The surface this binder covers is one edge of a small protein. An exposed strand, E12 to V16 in the target, offers its backbone and a few side chains; next to it lies a greasy patch from L9, V14, L25 and L29, with acidic residues E12, E13 and E28 close by. The target is ThiS, a thiamine biosynthesis protein from a Thermoproteota archaeon, and the binder is a nanobody. Every structure here, and every rise, fall or tie in binding, is a computed estimate, not a measurement.

Residues are counted straight along each chain.

Target: MRRQVRVRLEGEEVSVDASMRISELMRELGYHPEAHVPVVNGSPAPERMYLSDGDDVRFVRITVHHPGV
Starting nanobody: QVQLVESGGGSVQAGGSLRLSCAASGSTSSIRAMAWFRQAPGKGREGVAVISSGTYYADAVKGRFTISQDNAKNTLYLQMNSLKPEDTAMYYCAAGTLILLGGGVSNENLFNYWGQGTQVTVSS

Here is the predicted structure of the unmutated complex.
Amino acid sequence: MRRQVRVRLEGEEVSVDASMRISELMRELGYHPEAHVPVVNGSPAPERMYLSDGDDVRFVRITVHHPGV
Amino acid sequence: QVQLVESGGGSVQAGGSLRLSCAASGSTSSIRAMAWFRQAPGKGREGVAVISSGTYYADAVKGRFTISQDNAKNTLYLQMNSLKPEDTAMYYCAAGTLILLGGGVSNENLFNYWGQGTQVTVSS
Repeated sequence: MRRQVRVRLEGEEVSVDASMRISELMRELGYHPEAHVPVVNGSPAPERMYLSDGDDVRFVRITVHHPGV
Repeated sequence: QVQLVESGGGSVQAGGSLRLSCAASGSTSSIRAMAWFRQAPGKGREGVAVISSGTYYADAVKGRFTISQDNAKNTLYLQMNSLKPEDTAMYYCAAGTLILLGGGVSNENLFNYWGQGTQVTVSS
């Protein structure tokens, strides 16, 4: 078994490969980075962040009034 | 690339039993969680049972339903005993790639693959 970290993801306790970046987790679960922001422990997180034991992870939808280029 | 095909649904009198099966095929080595969900007409889809790091059940089915799997055959089962009319629903097999550690059976967003469903009808 590869090294695992225990996180709360969308309210559920899950075990995640310690080498997985938050962007990879987003894609695996079908959350698009153009439409969602990862929020870790209540704060927006960079897409390249690795997860740590005890992290609380949510994916929050981005809403824009006038989508620009 | 995982396909899930449910079977074993049907009609039964209240108090009866049914056993559902779900055959998984394709890239099944990536599966870390499997589950049964159900949806009654006009209602939302709800979790029934999950197998991952352990087994977890919705309160409404505890003691009556048993989730199990045969990893050698890539098959998930749901043994349903003491069936009630309120168990009438379309039952869906689901599979996910994350190891689930908690008993939250209702979070369908954690499951990547879904079958087409098998109908269970319990008459009074």

How does the starting design hold on? Almost entirely through CDR3, its long third loop. Binder residues I99 and L101 pair backbone to backbone with target S15 and E13. L98 sits on L25 and L29, L100 on V14, and L110 on L9 and E12. T97 hydrogen-bonds to E28, while the side chains of N107 and N112 reach the backbone of E10 and E28.

What happens if L98, on the greasy patch, is trimmed in L98V, together with N107H near the target's acids? This variant is less likely to bind, by the model, so the starting design remains the best design so far. V98 leaves L25 and L29 and rests on V14 instead, while H107 keeps both of N107's contacts, with E10 and E12. The shorter side chain probably covers less of the patch, though the two changes are not separated.

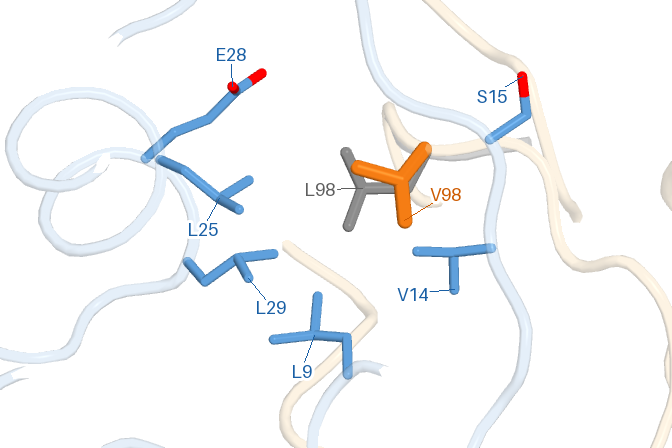
L98V, with the old side chain in gray, the new one in orange and target residues including V14, L25 and L29 in blue. In every panel, a dashed line is a polar contact in that particular model; the text counts only contacts that most of the models share.

Could the same patch accept polar groups, as in L98N+L100H? By the model, this variant is much less likely to bind, and the best design so far stands. L98 had covered L25 and L29, and L100 had covered V14. The variant has no reliable predicted pose, so its new contacts can't be read. A likely reason is that two polar side chains make poor partners for a greasy surface.

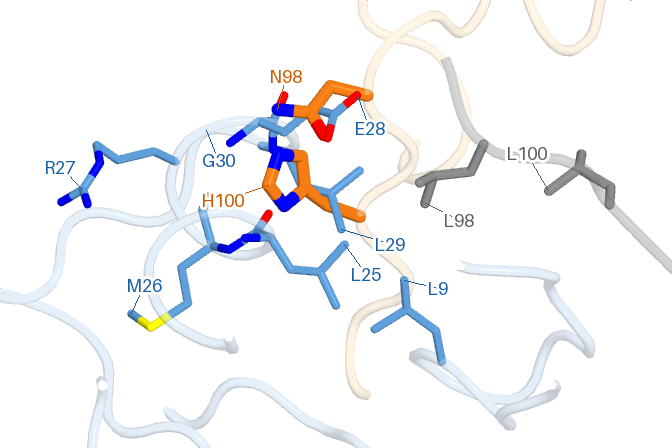
L98N and L100H, laid onto the earlier design's pose, near target residues L25, E28 and L29.

What of L101, in the middle of the loop beside the strand, under L101H+F111Y? The model finds this variant more likely to bind, and it becomes the best design so far. H101 keeps the backbone pairing with E13 and the packing against R6, E13 and V14, and it trades its packing on S15 for a hydrogen bond to S15. Residue 111 has no steady target contact before or after. The gain may come from adding a polar partner for S15 without losing the pairing.

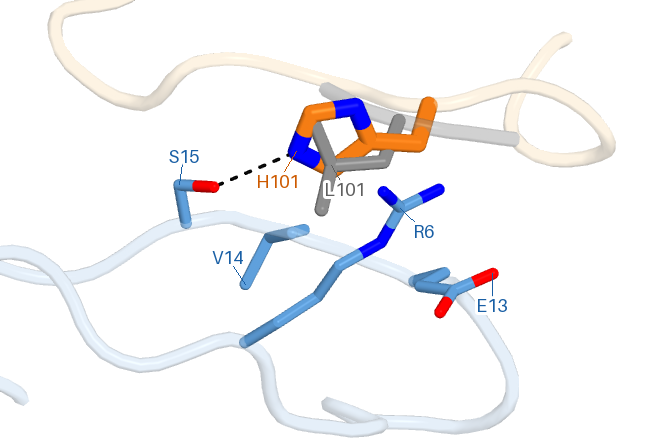
L101H beside target residues R6, E13, V14 and S15.

If a smaller residue at 98 doesn't serve, would a larger one, in L98F+N107E+N109D? This variant is much less likely to bind, by the model, and is set aside. F98 gives up V14 but still covers L25 and L29, and adds V16 and E28. D109 gains a hydrogen bond to Y31, which N109 only grazed. E107, however, loses N107's bond to the backbone of E10 and still lies against E12. Acid near acid is a plausible cost, but three changes came together.

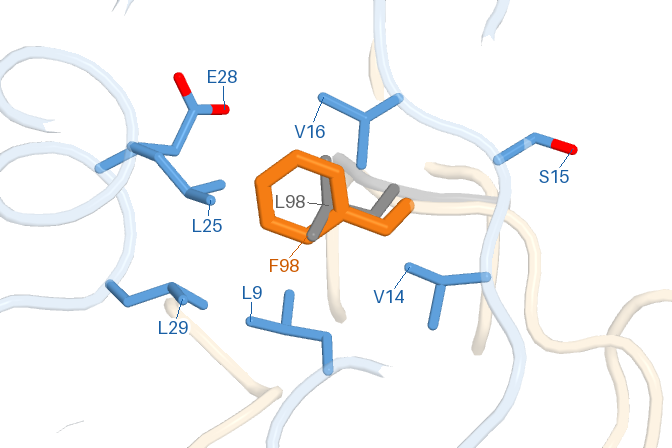
L98F among target residues V14, V16, L25, E28 and L29.

Can the strand-facing part of the loop take two aromatic rings, I99Y+H101Y? By the model's estimate, the variant is much less likely to bind, and H101 stays. Both positions keep their backbone pairing. Yet Y99 loses its packing on S15, and Y101 loses the hydrogen bond to S15 and the packing on E13, though it now packs on S15. T97 also comes to rest on E28. The lost polar contact with S15 may matter here.

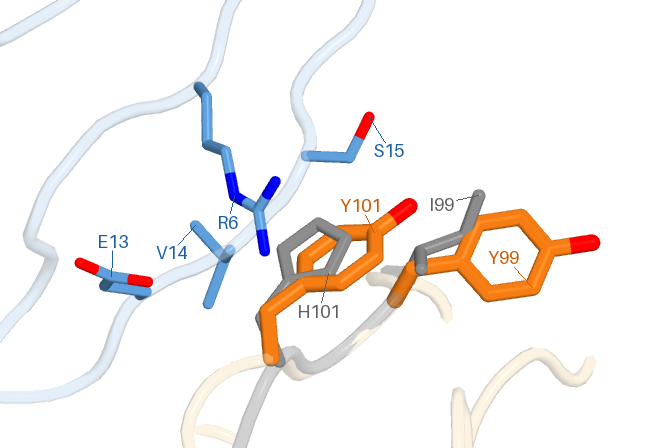
H101Y and I99Y along target residues R6, E13, V14 and S15.

Now the far end of CDR3, near the target's Y31: what does N109R+N112Q do? It is more likely to bind, by the model, and it is the new best design so far. N109 only skimmed L29 and Y31; R109 lies firmly against Y31. Q112 makes only light contact with E28 and L29, losing N112's hydrogen bond to the backbone of E28. The longer arginine probably helps by reaching the tyrosine ring, though the pair was never split.

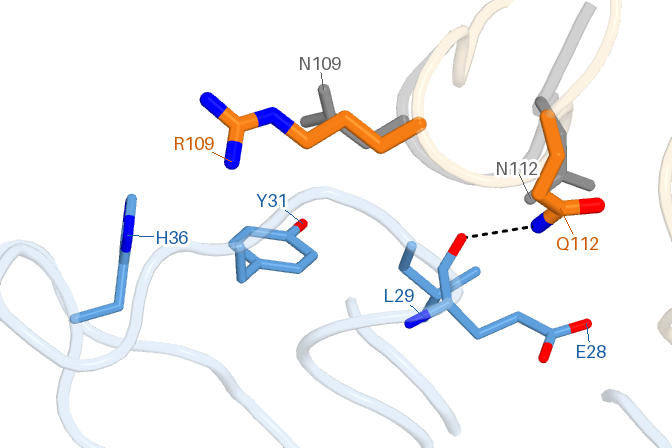
N109R and N112Q near target residues E28, L29 and Y31.

Does the loop need a greasy residue at 99, or a glycine at 104? Try I99T+G104V. The model sees this variant as about equally likely to bind, so the best design so far is unchanged. T99 keeps the backbone pairing with S15 but drops I99's packing on M1 and S15. V104 loses the hydrogen bond that G104's backbone made to E12. Why these losses cost so little, the contacts do not explain.

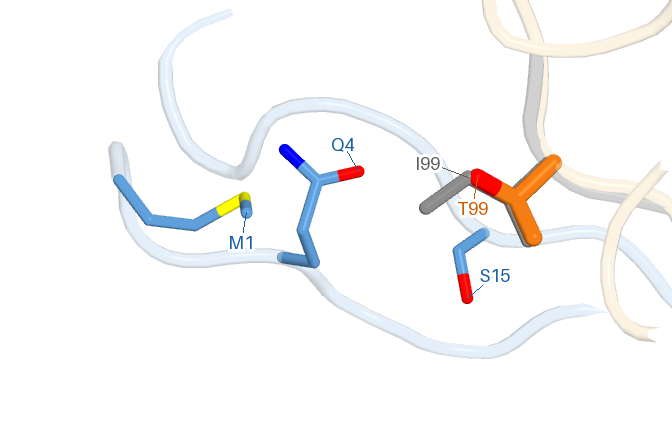
I99T beside target residues M1, Q4 and S15.

What if more polar groups enter the loop, through T97N+G103Q+G104D? This variant is less likely to bind, by the model, and goes no further. N97 keeps the hydrogen bond to E28, and Q103 touches E12 as lightly as G103 did. The clear difference is at 104, where the backbone bond to E12 gives way to an aspartate near that glutamate. Repulsion between like charges is the likely reason.

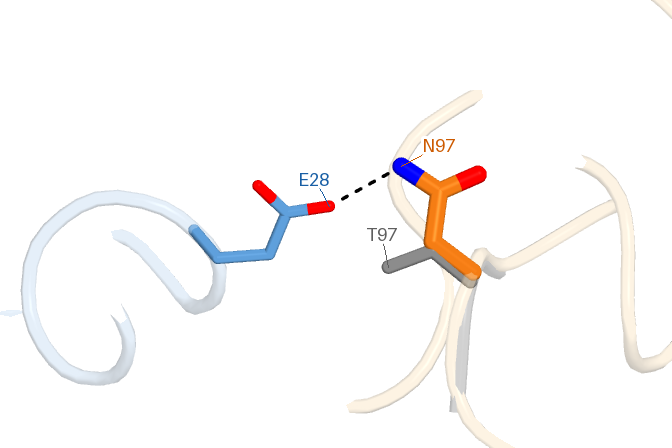
T97N facing target residue E28.

And a positive charge on the greasy patch, in L98R+L100S+G102T? The model rates this variant much less likely to bind, and the best design so far holds. In that design L98 covers L25 and L29, L100 covers V14, and G102 lightly touches E12. With all three changed, no trustworthy pose is predicted, so no new contacts can be described. Losing two greasy side chains at once probably hurts.

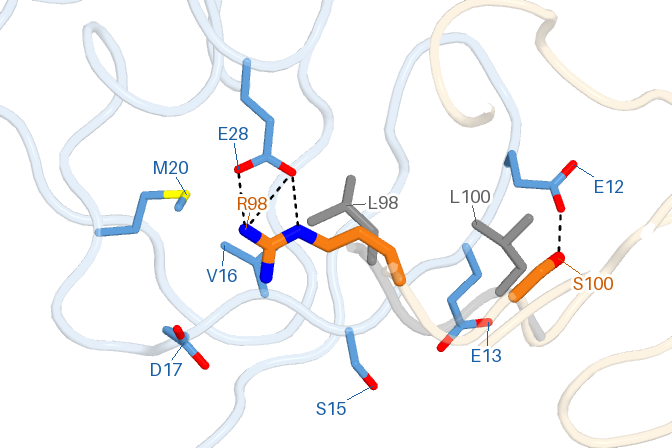
L98R and L100S, with target residues including E12, E13, V16 and E28.

Can three neighbors of the strand be reshaped together, as I99T+L100I+L110Y? Yes: this variant is more likely to bind, by the model, and becomes the best design so far. T99 keeps its pairing with S15 and its packing there, leaves M1, and gains a hydrogen bond to Q4. I100 touches E13 and V14 only lightly, where L100 had packed on V14. Y110 stays on L9 and E12, adding V14 and a hydrogen bond to E12. R109 also bonds to the backbone of L29, while L98 leaves L29 and binder R32 now sits near the like-charged R2. The new polar contacts are a plausible source of the gain, but no single change can claim it.

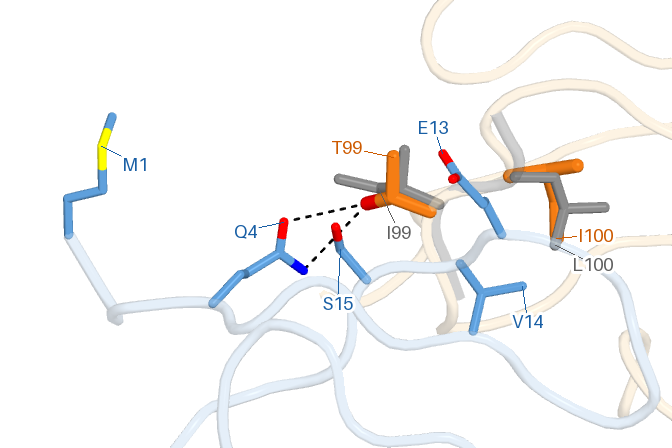
I99T and L100I beside target residues Q4, E13, V14 and S15.

What do bulkier, greasier groups do in S30F+T99I+G104W, where S30 sits in CDR1, the first loop? By the model, the variant is much less likely to bind, and it is dropped. F30 loses a light touch on R2. I99 keeps the backbone pairing and packs on Q4 and S15, but loses the hydrogen bond to Q4. W104 only skims E12, without G104's backbone bond. Elsewhere, L98 leaves V14 and Y110 loses its bond to E12, although R32 no longer crowds R2. A tryptophan is perhaps too large where glycine had fitted.

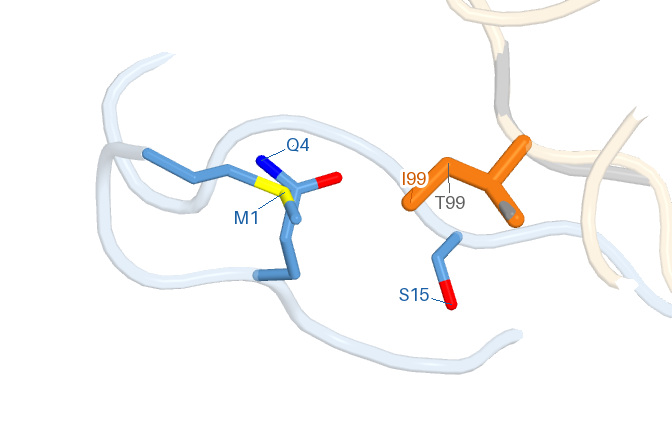
T99I beside target residues M1, Q4 and S15.

Is there room for longer side chains in T97Y+I100M? This variant is much less likely to bind, by the model, so T97 and I100 remain. Y97 packs against E28 but loses T97's hydrogen bond to it, while M100 touches E13 and V14 as lightly as I100 did. R109 gains packing on L29 but loses a bond to the backbone of G30, and Y110 loses both its bond to E12 and its packing on V14. The bulk of Y97 may disturb its neighbors.

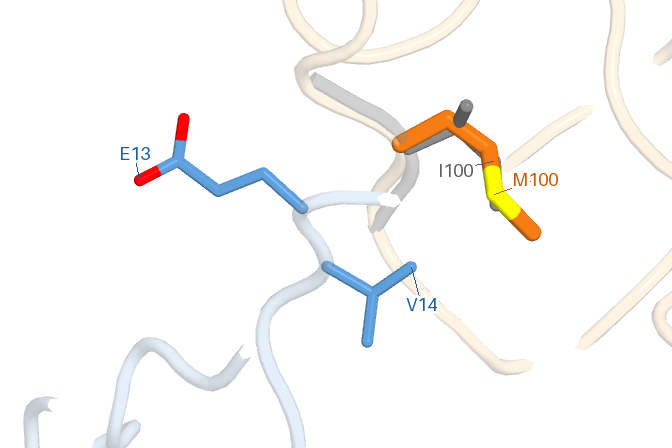
I100M beside target residues E13 and V14.

R32, in CDR1, lies near the target's R2, and G102 lies near E13. What does R32F+G102S bring? It is more likely to bind, by the model, and is now the best design so far. F32 lightly touches R2 and Q4, with no charge to clash. S102 pairs with E13 through its backbone and also hydrogen-bonds to E13's backbone through its side chain, where G102 made only slight contact. Relief of the like-charge contact probably contributes, though the two changes arrived together.

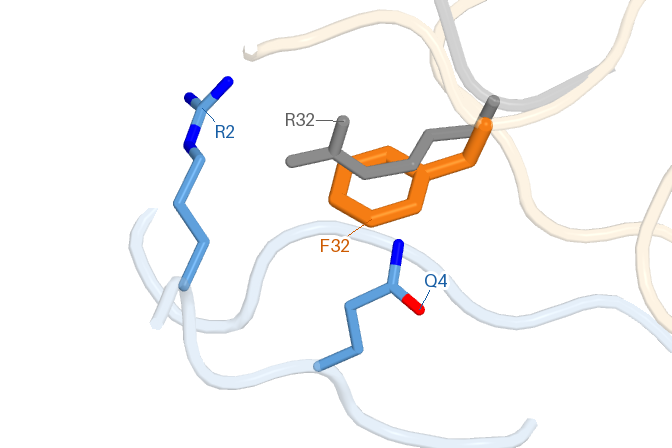
R32F near target residues R2 and Q4.

Does tyrosine at 101 fare differently in this new setting, with H101Y+G103R? The variant is less likely to bind, by the model, and H101 is kept. Y101 has plenty of contacts: hydrogen bonds to R6 and S15, and packing on R6, E13, V14 and S15. But it loses its backbone pairing with E13, and so does S102. R103 finds no steady contact. The lost pairing may outweigh what the ring gains.

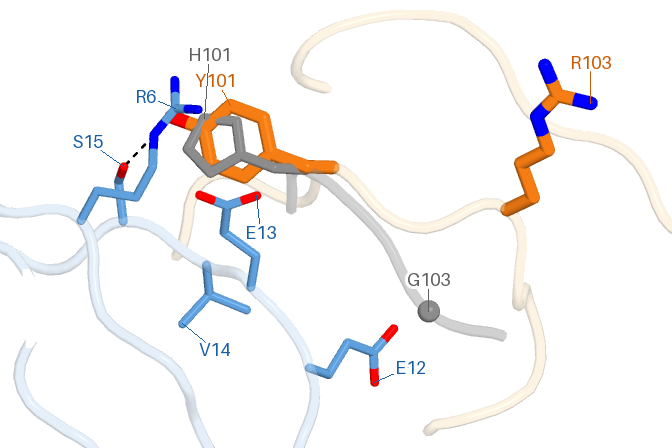
H101Y and G103R along target residues R6, E12, E13 and S15.

Could a tyrosine at 98 span the patch while 104 and 110 also change, in L98Y+G104E+Y110V? By the model, this variant is much less likely to bind, and it is not kept. Y98 looks rich in contacts: it stays on V14, adds V16, L25 and L29, and hydrogen-bonds to E28. But E104 loses the backbone bond to E12, and V110 keeps only L9, losing Y110's bond to E12 and its packing on E12 and V14. T97 lets go of E28 and T99 of Q4, though N107 gains bonds to the backbone of L9 and E10. An added acid near E12 is a likely part of the cost.

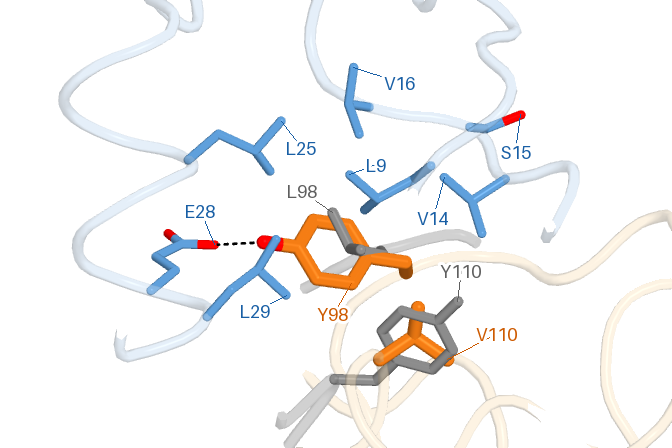
L98Y and Y110V among target residues L9, V14, L25, E28 and L29.

What if two earlier residues return, as F32R+H101L? The variant is much less likely to bind, by the model, and the best design so far keeps its place. L101 retains the backbone pairing with E13 and packs on R6, E13, V14 and S15, but cannot make H101's hydrogen bond to S15. R32 has no steady contact. L98 swaps V14 for L25, T97 no longer packs on E28, and T99 loses its bond to Q4. The missing polar contacts may explain the drop.

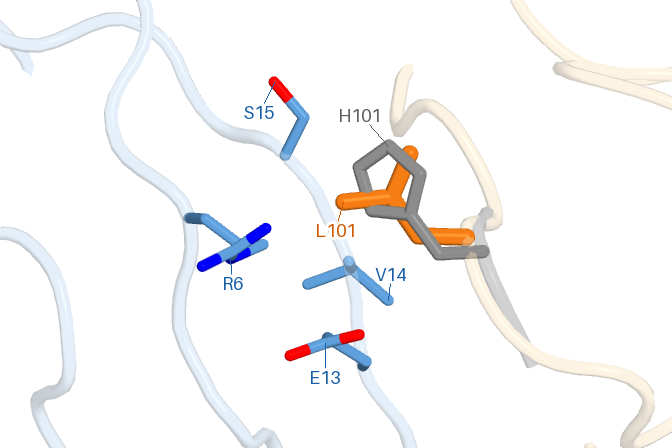
H101L beside target residues R6, E13, V14 and S15.

Which design finishes as the overall best? The one that brought in F32 and S102. It is much more likely to bind than the starting design, by the model.

Final design: QVQLVESGGGSVQAGGSLRLSCAASGSTSSIFAMAWFRQAPGKGREGVAVISSGTYYADAVKGRFTISQDNAKNTLYLQMNSLKPEDTAMYYCAAGTLTIHSGGVSNERYYQYWGQGTQVTVSS

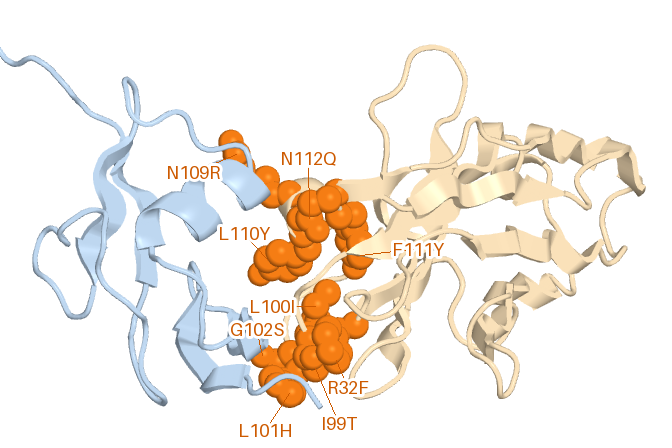
The whole final complex, with the target in pale blue, the binder in pale orange and the side chains that differ from the start as orange spheres.

So what does this target want from a binder? The predictions favor a CDR3 that pairs with the strand at E13 and S15 and places small or medium polar side chains along it. Histidine at 101 has the steadiest support: tyrosine, tried twice, and leucine both do worse, though always with other changes alongside. Threonine at 99 and serine at 102 belong to improved designs, but neither was tested alone.

Over the greasy patch, the predictions favor keeping leucine at 98, since valine, asparagine, phenylalanine, arginine and tyrosine all appear in weaker variants. Position 100 seems to want a modest greasy residue such as leucine or isoleucine. Tyrosine at 110 can both pack and hydrogen-bond near E12, and arginine at 109 suits the area around Y31. Threonine at 97 is worth keeping for E28.

What is best avoided? Acidic side chains at 104 and 107, near the target's own acids; very large groups at 104; and a positive charge at 32, near R2. Since changes were always made in groups, these remain leanings, not proofs. And a longer list of contacts does not by itself predict a better binder: Y98 and Y101 both touched more of the target, in variants that were expected to bind less well.